Designing a nanobody against a DUF1364 family protein

A phenylalanine sits on a loop of our target, a DUF1364 family protein from Comamonadaceae, and the starting nanobody gathers side chains from CDR1 and CDR2 around it. Every structure and binding effect here is computed, not measured.

The target's sequence: MTFARKPYERKPQPLYAPMHRTGSYAKPAPAAAIAKTEPKRNPHLLSMARGQSCVLRVEEVCNRDPATVVAAHSNLGIHGKAGARKADDQYHVHACSACHQWLDQGPAPAAIKECAFMAGHLWMVDMWRGIVAGFLDGTPKDRAAAQWALDQLNATPAGQGDLE

The starting nanobody: QVQLVESGGGLVQAGGSLRLSCTASGRTSSIYIMAWFRQAPGKERDRVSAINWKRGNTWYHDSVKGRFTISRDNAKNTVYLQMNSLKPEDTAVYYCAASVSSFPFFWWDYDYWGQGTQVTVSS

Predicted complex (target, then binder):
């Protein structure tokens, strides 16, 4: 599934290698000892949050201060969060300190926080596409990191890690 | 330091066309991105289209791709928004905006604004 900007549509989602399909019933047996599914990490991608705008923009929470923005990882298990393990690095948003605290520790229902994260992540995908396309300026390292994030998202089977 | 003057709004029937213009003056060499935003009543300003001032690369919101075209006339320091196949949903106040920041995606990232021009698309 190719990532597209679709905040409300569940689709048939970002896509494709020998990918799992609805209506097929036998999962392949695990290949012998996939040695690990390693966490997907890109420190340069995370570093690109410095000085950027908050994409969560939680009403009455967001401080709109770029100086406080960090890469805030998803809290969803489908994005690789498990215990002390953070979600994979392509599953983060640029969040100001107030919105980050709200996302991780705020009193809102989990479903509200999940919707906010997923809406912000669609903006992250648009930003990465803008950098790769040359619409937004970036160093060669910035462009490589943005492309890496898009590649990870596009390699994820439909329905796993997708925003619906 | 940058002044933006826009024109071209009006009333048009669905399916019709309008062309908006925005002329920049002052320290125009500082501009990174020029954009068109729109704001319908009760909603935030949303970016409709944008152009990298120096490189000319363009961006379109999915809701307007294939219908709207942004362009720049270098000699006149003017950007245009050609709006075709207009729908009632396109009704809004349209604003020209300019940014010097590194990620000018949201309206608060834009430093300079025109006064806005009303576009109304009737059924």
């Amino acid at each position: 599934m190719t990532f597209a900007r679709k905040p409300y549509e569940r689709k048939p989602q970002p896509l494709y290698a020998p990918m799992h399909r609805t209506g097929s019933y036998a999962k392949p047996a695990p290949a012998a000892a996939i040695a690990k599914t390693e966490p997907k990490r890109n420190p340069h991608l995370l570093s690109m949050a410095r000085g950027q705008s908050c994409v969560l923009r939680v009403e009455e929470v967001c401080n709109r201060d770029p100086a406080t923005v960090v890469a805030a990882h998803s809290n969803l298990g489908i994005h690789g969060k498990a215990g002390a393990r953070k979600a994979d690095d392509q599953y983060h948003v640029h969040a100001c300190s107030a919105c980050h605290q709200w996302l991780d520790q705020g009193p809102a229902p989990a479903a509200i926080k999940e919707c906010a994260f997923m809406a912000g992540h669609l903006w992250m995908v648009d930003m990465w596409r803008g950098i790769v396309a040359g619409f937004l300026d970036g160093t060669p390292k910035d462009r490589a990191a943005a492309q890496w994030a898009l590649d990870q998202l596009n390699a994820t089977p439909a329905g796993q890690g997708d925003l619906e | 330091q940058v002044q933006l003057v826009e024109s071209g709004g009006g009333l048009v029937q669905a399916g019709g066309s309008l062309r908006l213009s925005c002329t920049a003056s002052g320290r125009t060499s500082s501009i990174y991105i020029m954009a068109w935003f729109r704001q319908a009543p009760g909603k935030e300003r949303d970016r409709v289209s944008a152009i990298n001032w120096k490189r000319g690369n363009t961006w379109y919101h999915d809701s307007v791709k294939g219908r709207f075209t942004i362009s720049r006339d270098n000699a006149k320091n003017t950007v245009y928004l050609q709006m075709n196949s207009l729908k009632p949903e396109d009704t809004a106040v349209y604003y020209c905006a300019a940014s010097v920041s590194s990620f000018p995606f949201f309206w608060w990232d834009y430093d300079y604004w025109g006064q806005g021009t009303q576009v109304t698309v009737s059924s």

Numbering runs sequentially along each chain, so that phenylalanine is the target's Phe135. Nearby, the binder's CDR3 lies across the target's Trp123 helix and its loop from Gln52 to Arg57. Each trial mutates the best design so far.

We begin with arginine in place of Phe106, a CDR3 residue resting on the target's Ser53, Val55, Arg57 and Trp123. Predicted affinity improves, and we keep the mutation. Arginine retains only Trp123, but the binder shifts, and its Tyr32 and Ser101 reach the target's Leu136 and Ser53. The benefit may come from that resettling.

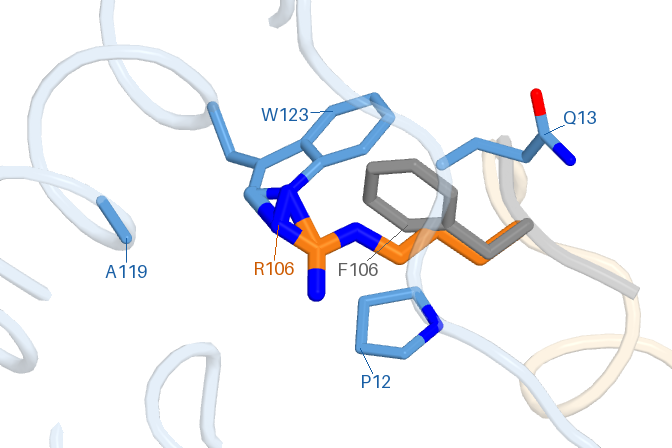
Arginine (orange) in place of Phe106 (gray, overlaid on the new pose), with target residues including Trp123 in blue. Only one of the repeated predictions is pictured each time, with dashes for its possible hydrogen bonds; the text goes by what most predictions agree on, which may be fewer bonds.

Next comes leucine in place of Phe105, whose CDR3 ring covers the target's Trp123, Asp126, Met127 and Leu136. Carrying it, the binder is expected to attach less firmly. Leucine holds only Trp123, so it probably covers too little of the helix in this arrangement.

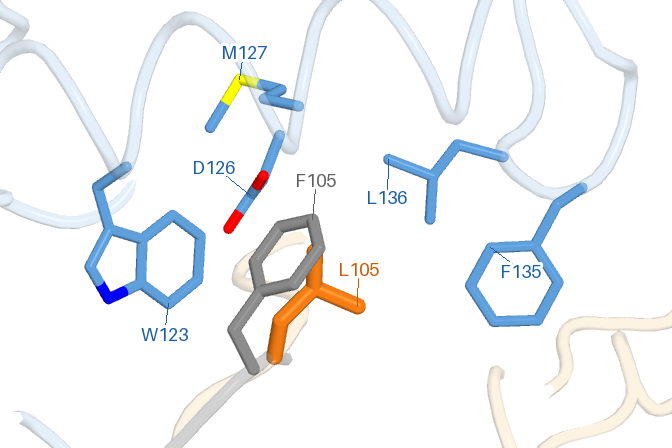
Leucine in place of Phe105, beside the target's Trp123, Asp126, Met127 and Leu136.

In CDR2, we try leucine in place of Thr58, which only grazes the target's Phe135. The modelled grip loosens greatly. Leucine brushes the target's Phe135 and Glu164, while the binder moves and loses hydrogen bonds to the target's Ser53. The local contacts don't explain so large a loss.

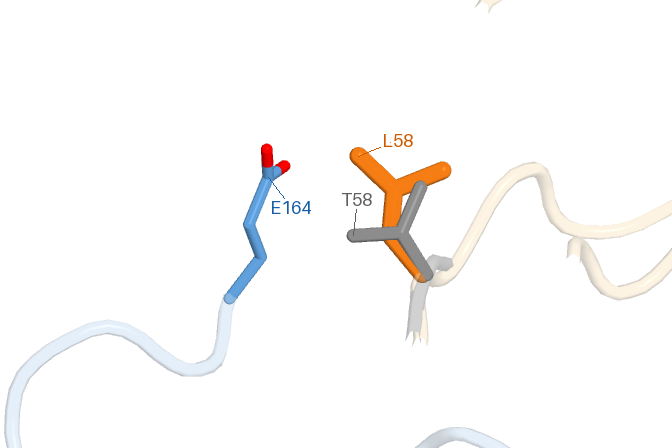
Leucine in place of Thr58, overlaid near the target's Glu164.

Now consider arginine in place of Ser102, a CDR3 residue hydrogen-bonded to the target's Gln52 and Ser53. Relative to the best design so far, this is predicted to disfavor complex formation. Arginine merely skims the target's Gln52, Leu136 and Asp137, apparently giving up serine's bonds without finding a partner.

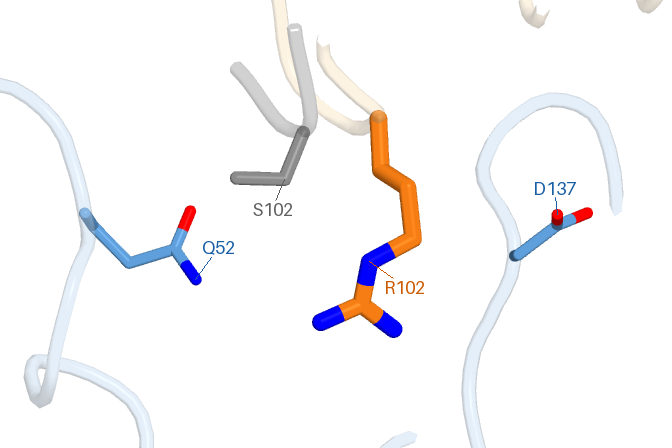
Arginine in place of Ser102, overlaid near the target's Gln52 and Asp137.

What about lysine in place of Arg55? This CDR2 arginine bonds to the target's Gly134 backbone and forms a salt bridge with its Asp137. The computed association deteriorates. Lysine keeps both interactions, so the cost may lie in the accompanying shift, which breaks hydrogen bonds from the binder's Asn57 and Ser101.

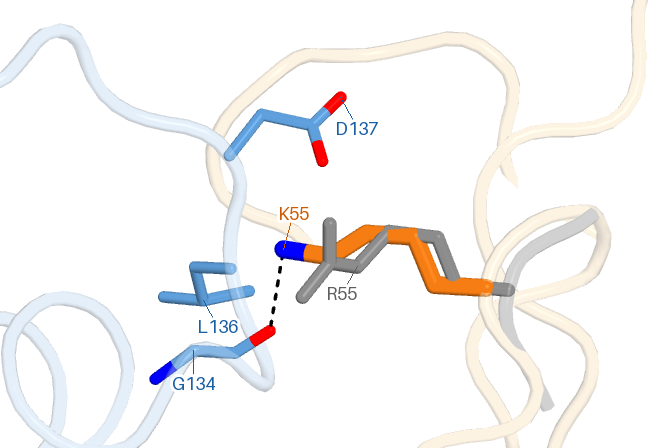
Lysine in place of Arg55, overlaid beside the target's Gly134 and Asp137.

The next trial combines glycine in place of Asn57, phenylalanine in place of Arg106 and asparagine in place of Asp109. On the target, the first holds Gly134 and Phe135, the second leans on Trp123, and the third pairs with Arg57. Predicted affinity declines. Phenylalanine still meets Trp123, but glycine hardly reaches the loop and the salt bridge disappears. We cannot divide the blame.

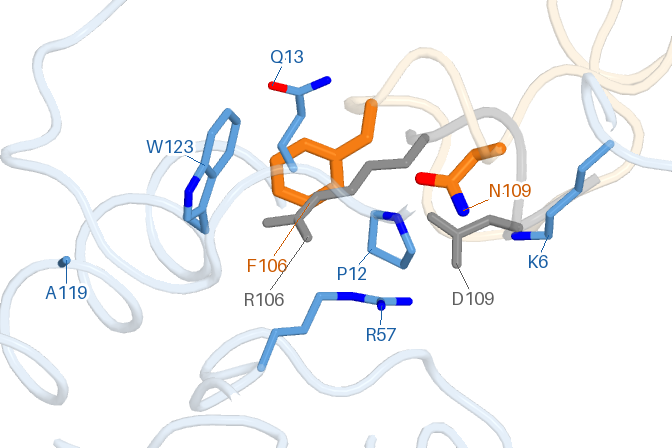
Phenylalanine in place of Arg106 and asparagine in place of Asp109, with the target's Lys6, Arg57 and Trp123.

Then we have glutamine in place of Arg106, which lies against the target's Trp123. With this mutation, the binder is expected to attach less firmly. Glutamine also rests on Trp123, but the hydrogen bonds that arrived with arginine vanish. Arginine's advantage may therefore involve how the whole binder sits.

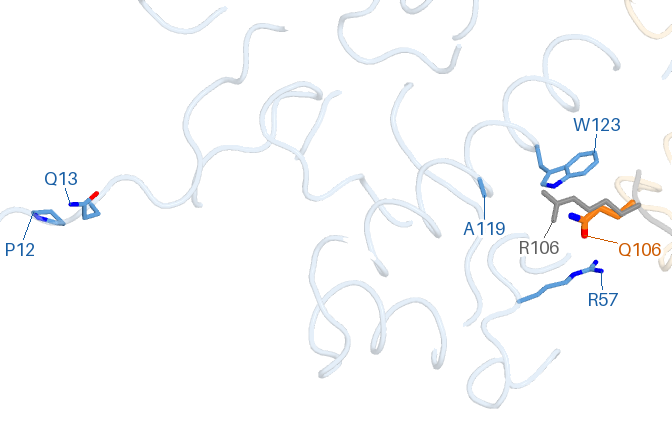
Glutamine in place of Arg106, near the target's Ala119 and Trp123.

Within CDR3, we combine tryptophan in place of Phe103, valine in place of Trp108 and tryptophan in place of Asp109. The phenylalanine contacts the target's Val55, Trp123 and Met127, while the others hold its Arg57 by a backbone hydrogen bond and a salt bridge. The predicted grip loosens sharply. No reliable arrangement of the complex emerges, so contacts cannot tell us why.

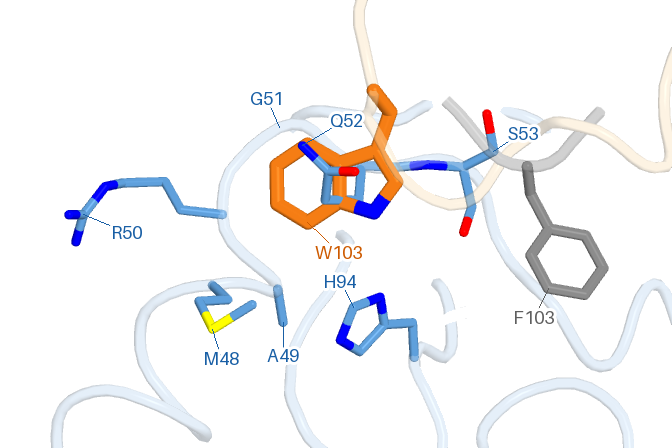
Tryptophan in place of Phe103, laid onto the earlier pose near the target's Met48, Gln52 and Ser53.

Another trial brings arginine in place of Tyr32, tryptophan in place of Phe105 and asparagine in place of Arg106. The CDR1 tyrosine touches the target's Leu136 and Asp137, and the other two meet its Trp123 helix. Together they are predicted to strongly disfavor complex formation. Arginine pairs with Asp137, tryptophan stays on the helix, and asparagine nearly lets go. The binder's Arg55 loses its own bridge to Asp137, so the new pairing may be only an exchange.

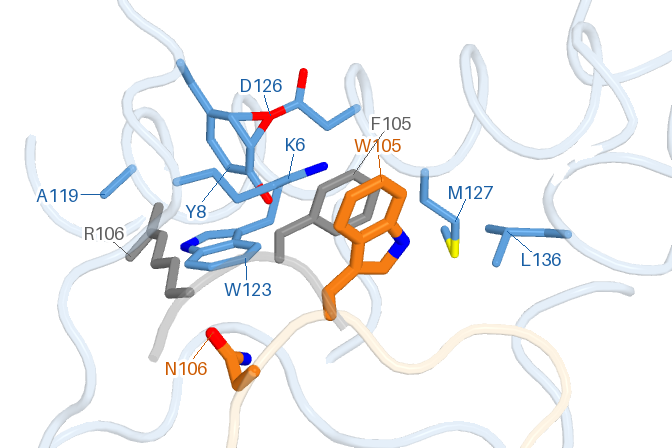
Tryptophan in place of Phe105 and asparagine in place of Arg106, by the target's Trp123, Asp126 and Met127.

Now take arginine in place of Tyr32, arginine in place of Ser102 and tryptophan in place of Phe103. On the target, tyrosine meets Leu136 and Asp137, serine bonds to Gln52 and Ser53, and phenylalanine touches Val55, Trp123 and Met127. The computed association improves, and all three mutations go forward.

The binder shifts, with Arg32 pairing with the target's Asp137 and Arg102 with its Asp142. Tryptophan settles among the target's Met48, Gln52, Met127, Ile131, Leu136 and Asp142, and hydrogen-bonds to its Asp137 backbone. A large ring that can donate a hydrogen bond plausibly suits this partly polar pocket. Each mutation also appears in a losing variant, so context seems to matter, and none earns the credit alone.

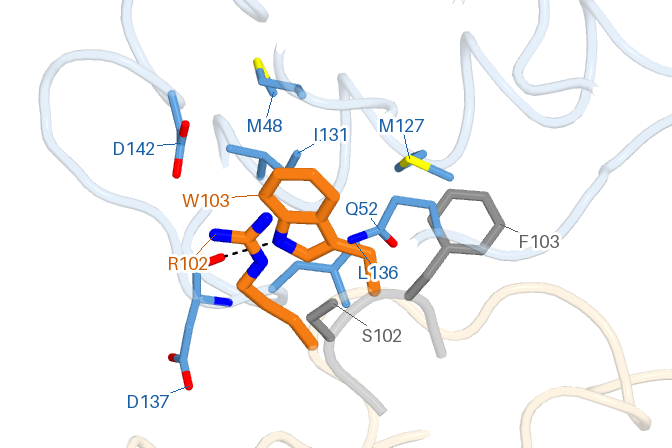
Tryptophan in place of Phe103 and arginine in place of Ser102, overlaid among the target's Met48, Ile131, Leu136 and Asp142.

Next door, we try arginine in place of Ser101, which now has no consistent target contact. Predicted affinity is about the same, and serine stays. Arginine only brushes the target's Ser53, probably too lightly to matter.

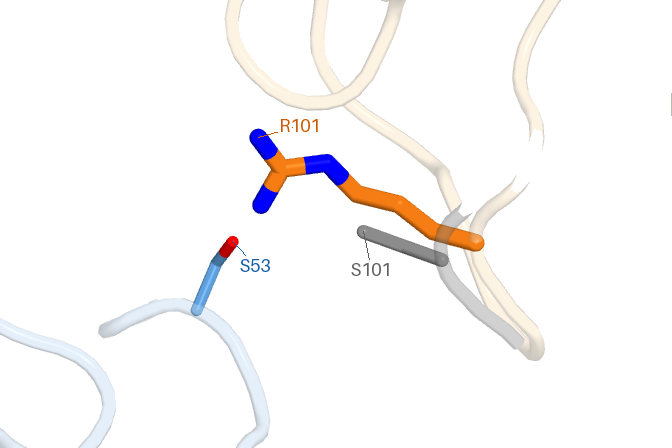
Arginine in place of Ser101, near the target's Ser53.

We return to leucine in place of Phe105, whose ring now touches the target's Val55, Trp123 and Met127. Carrying it, the binder is expected to attach more firmly, and we keep it. This time leucine holds both Trp123 and Met127 without moving the binder. Perhaps the rearranged CDR3 suits a smaller side chain, although the contacts alone don't explain the gain.

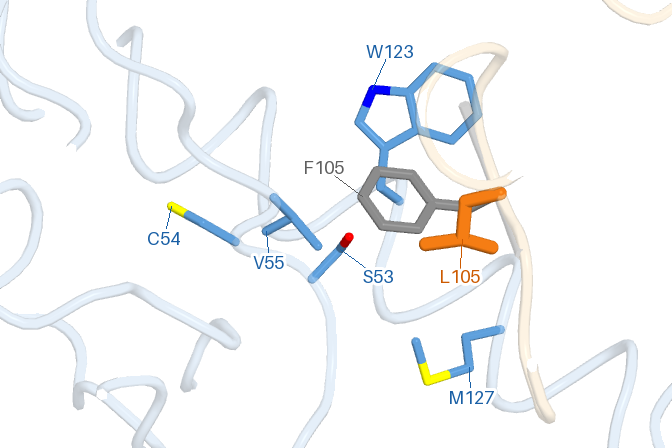
Leucine in place of Phe105, beside the target's Val55, Trp123 and Met127.

In CDR1 comes leucine in place of Ile33, which sits against the target's Phe135 and Leu136. The modelled grip neither tightens nor loosens appreciably, so isoleucine remains. Leucine touches the same residues, suggesting that either greasy isomer serves.

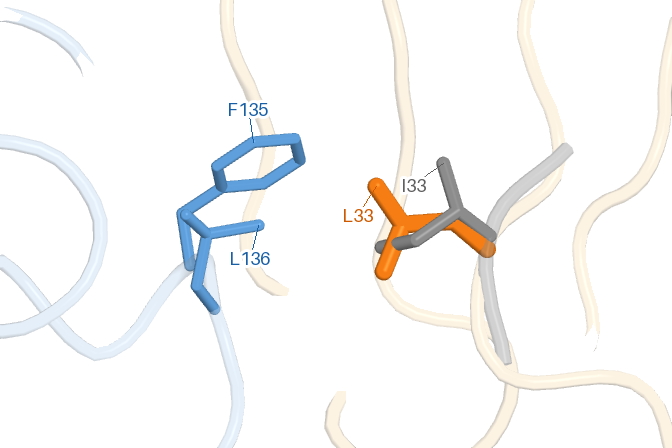
Leucine in place of Ile33, with the target's Phe135 and Leu136.

Next is asparagine in place of Arg55, still bonded to the target's Gly134 and Asp137. This is predicted to leave complex formation essentially unaffected, and arginine stays. Asparagine keeps the Gly134 backbone bond but loses the salt bridge, which appears dispensable in this design.

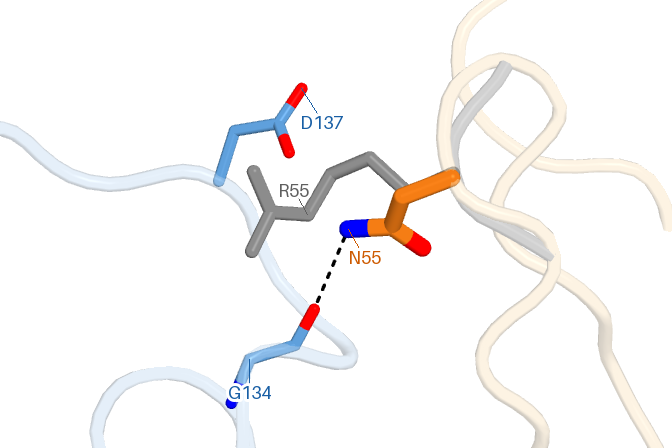
Asparagine in place of Arg55, overlaid beside the target's Gly134 and Asp137.

We then combine phenylalanine in place of Ile33, tyrosine in place of Leu105 and leucine in place of Arg106. On the target, the first touches Phe135 and Leu136, the second Trp123 and Met127, and the third Trp123 and the Val55 backbone. The computed association deteriorates markedly. Phenylalanine keeps isoleucine's partners, but the binder shifts, tyrosine rests on the target's Asp126 instead, and leucine touches Val55 and Trp123 without arginine's hydrogen bond. Either CDR3 change could contribute, but no mutation is isolated.

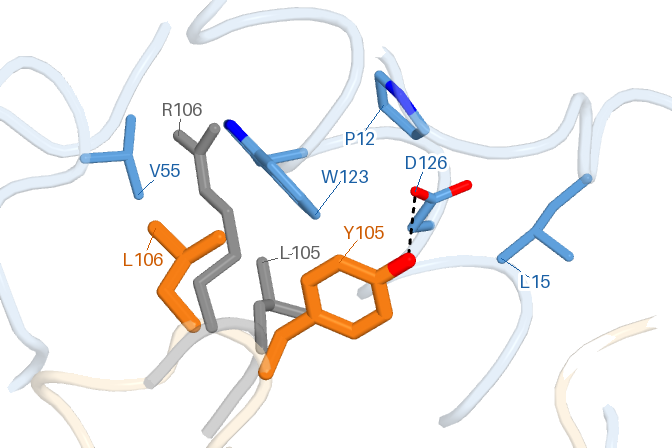
Tyrosine in place of Leu105 and leucine in place of Arg106, overlaid near the target's Val55, Trp123 and Asp126.

Back in CDR2, we try aspartate in place of Trp59, which flanks the target's Phe135. Predicted affinity shows no real change, and tryptophan stays. Aspartate still touches Phe135, so a large ring seems unnecessary here.

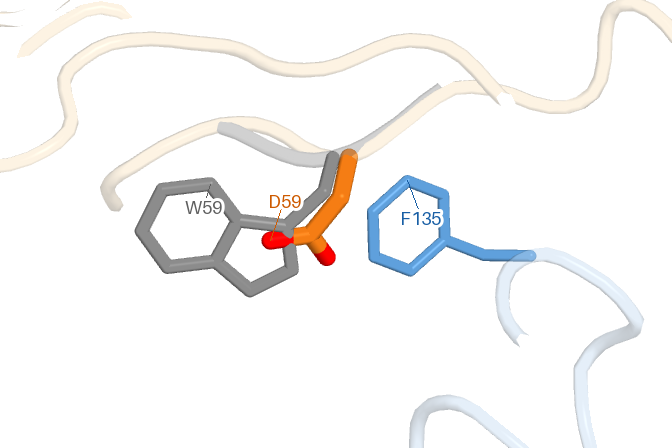
Aspartate in place of Trp59, beside the target's Phe135.

The best design overall carries Arg32, Arg102, Trp103, Leu105 and Arg106. Its interface is confidently modelled, and it is predicted to bind far better than the starting nanobody.

Its sequence: QVQLVESGGGLVQAGGSLRLSCTASGRTSSIRIMAWFRQAPGKERDRVSAINWKRGNTWYHDSVKGRFTISRDNAKNTVYLQMNSLKPEDTAVYYCAASVSRWPLRWWDYDYWGQGTQVTVSS

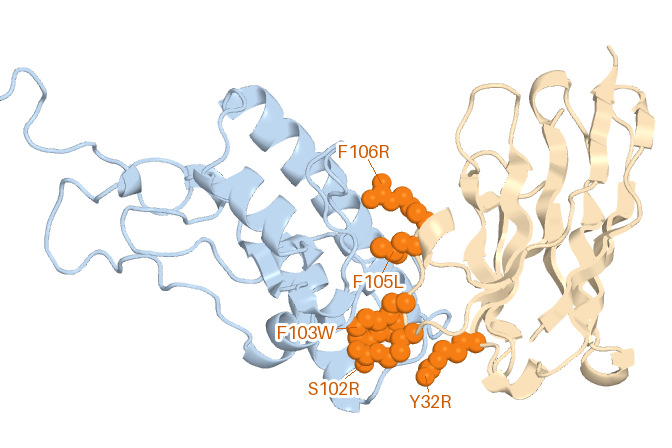
The final complex, with the target pale blue, the binder pale orange and the mutated side chains as orange spheres.

So what does this target want? The predictions favor a binder that surrounds the target's Phe135, with an aliphatic residue at binder position 33 and polar side chains at 52, 55 and 57 bonding to the nearby target backbone. In CDR3, they favor tryptophan at 103 between the target's Met48, Ile131 and Leu136, together with arginine at 102 facing its Asp142. The binder's Arg32 arrives with that pair, though its salt bridge does not persist in the final model. Against the target's Trp123, they favor arginine at 106 and a hydrophobic residue at 105, preferably leucine once that trio is present.

The predictions discourage leucine at binder position 58 and, before the trio arrives, lysine at 55, glutamine at 106, leucine at 105 or a lone arginine at 102. Combinations that replace the binder's Arg106 or Asp109 also fare poorly, whereas positions 59 and 101 tolerate the changes tried. Above all, avoid assuming that a mutation's predicted effect will hold once its neighbors change.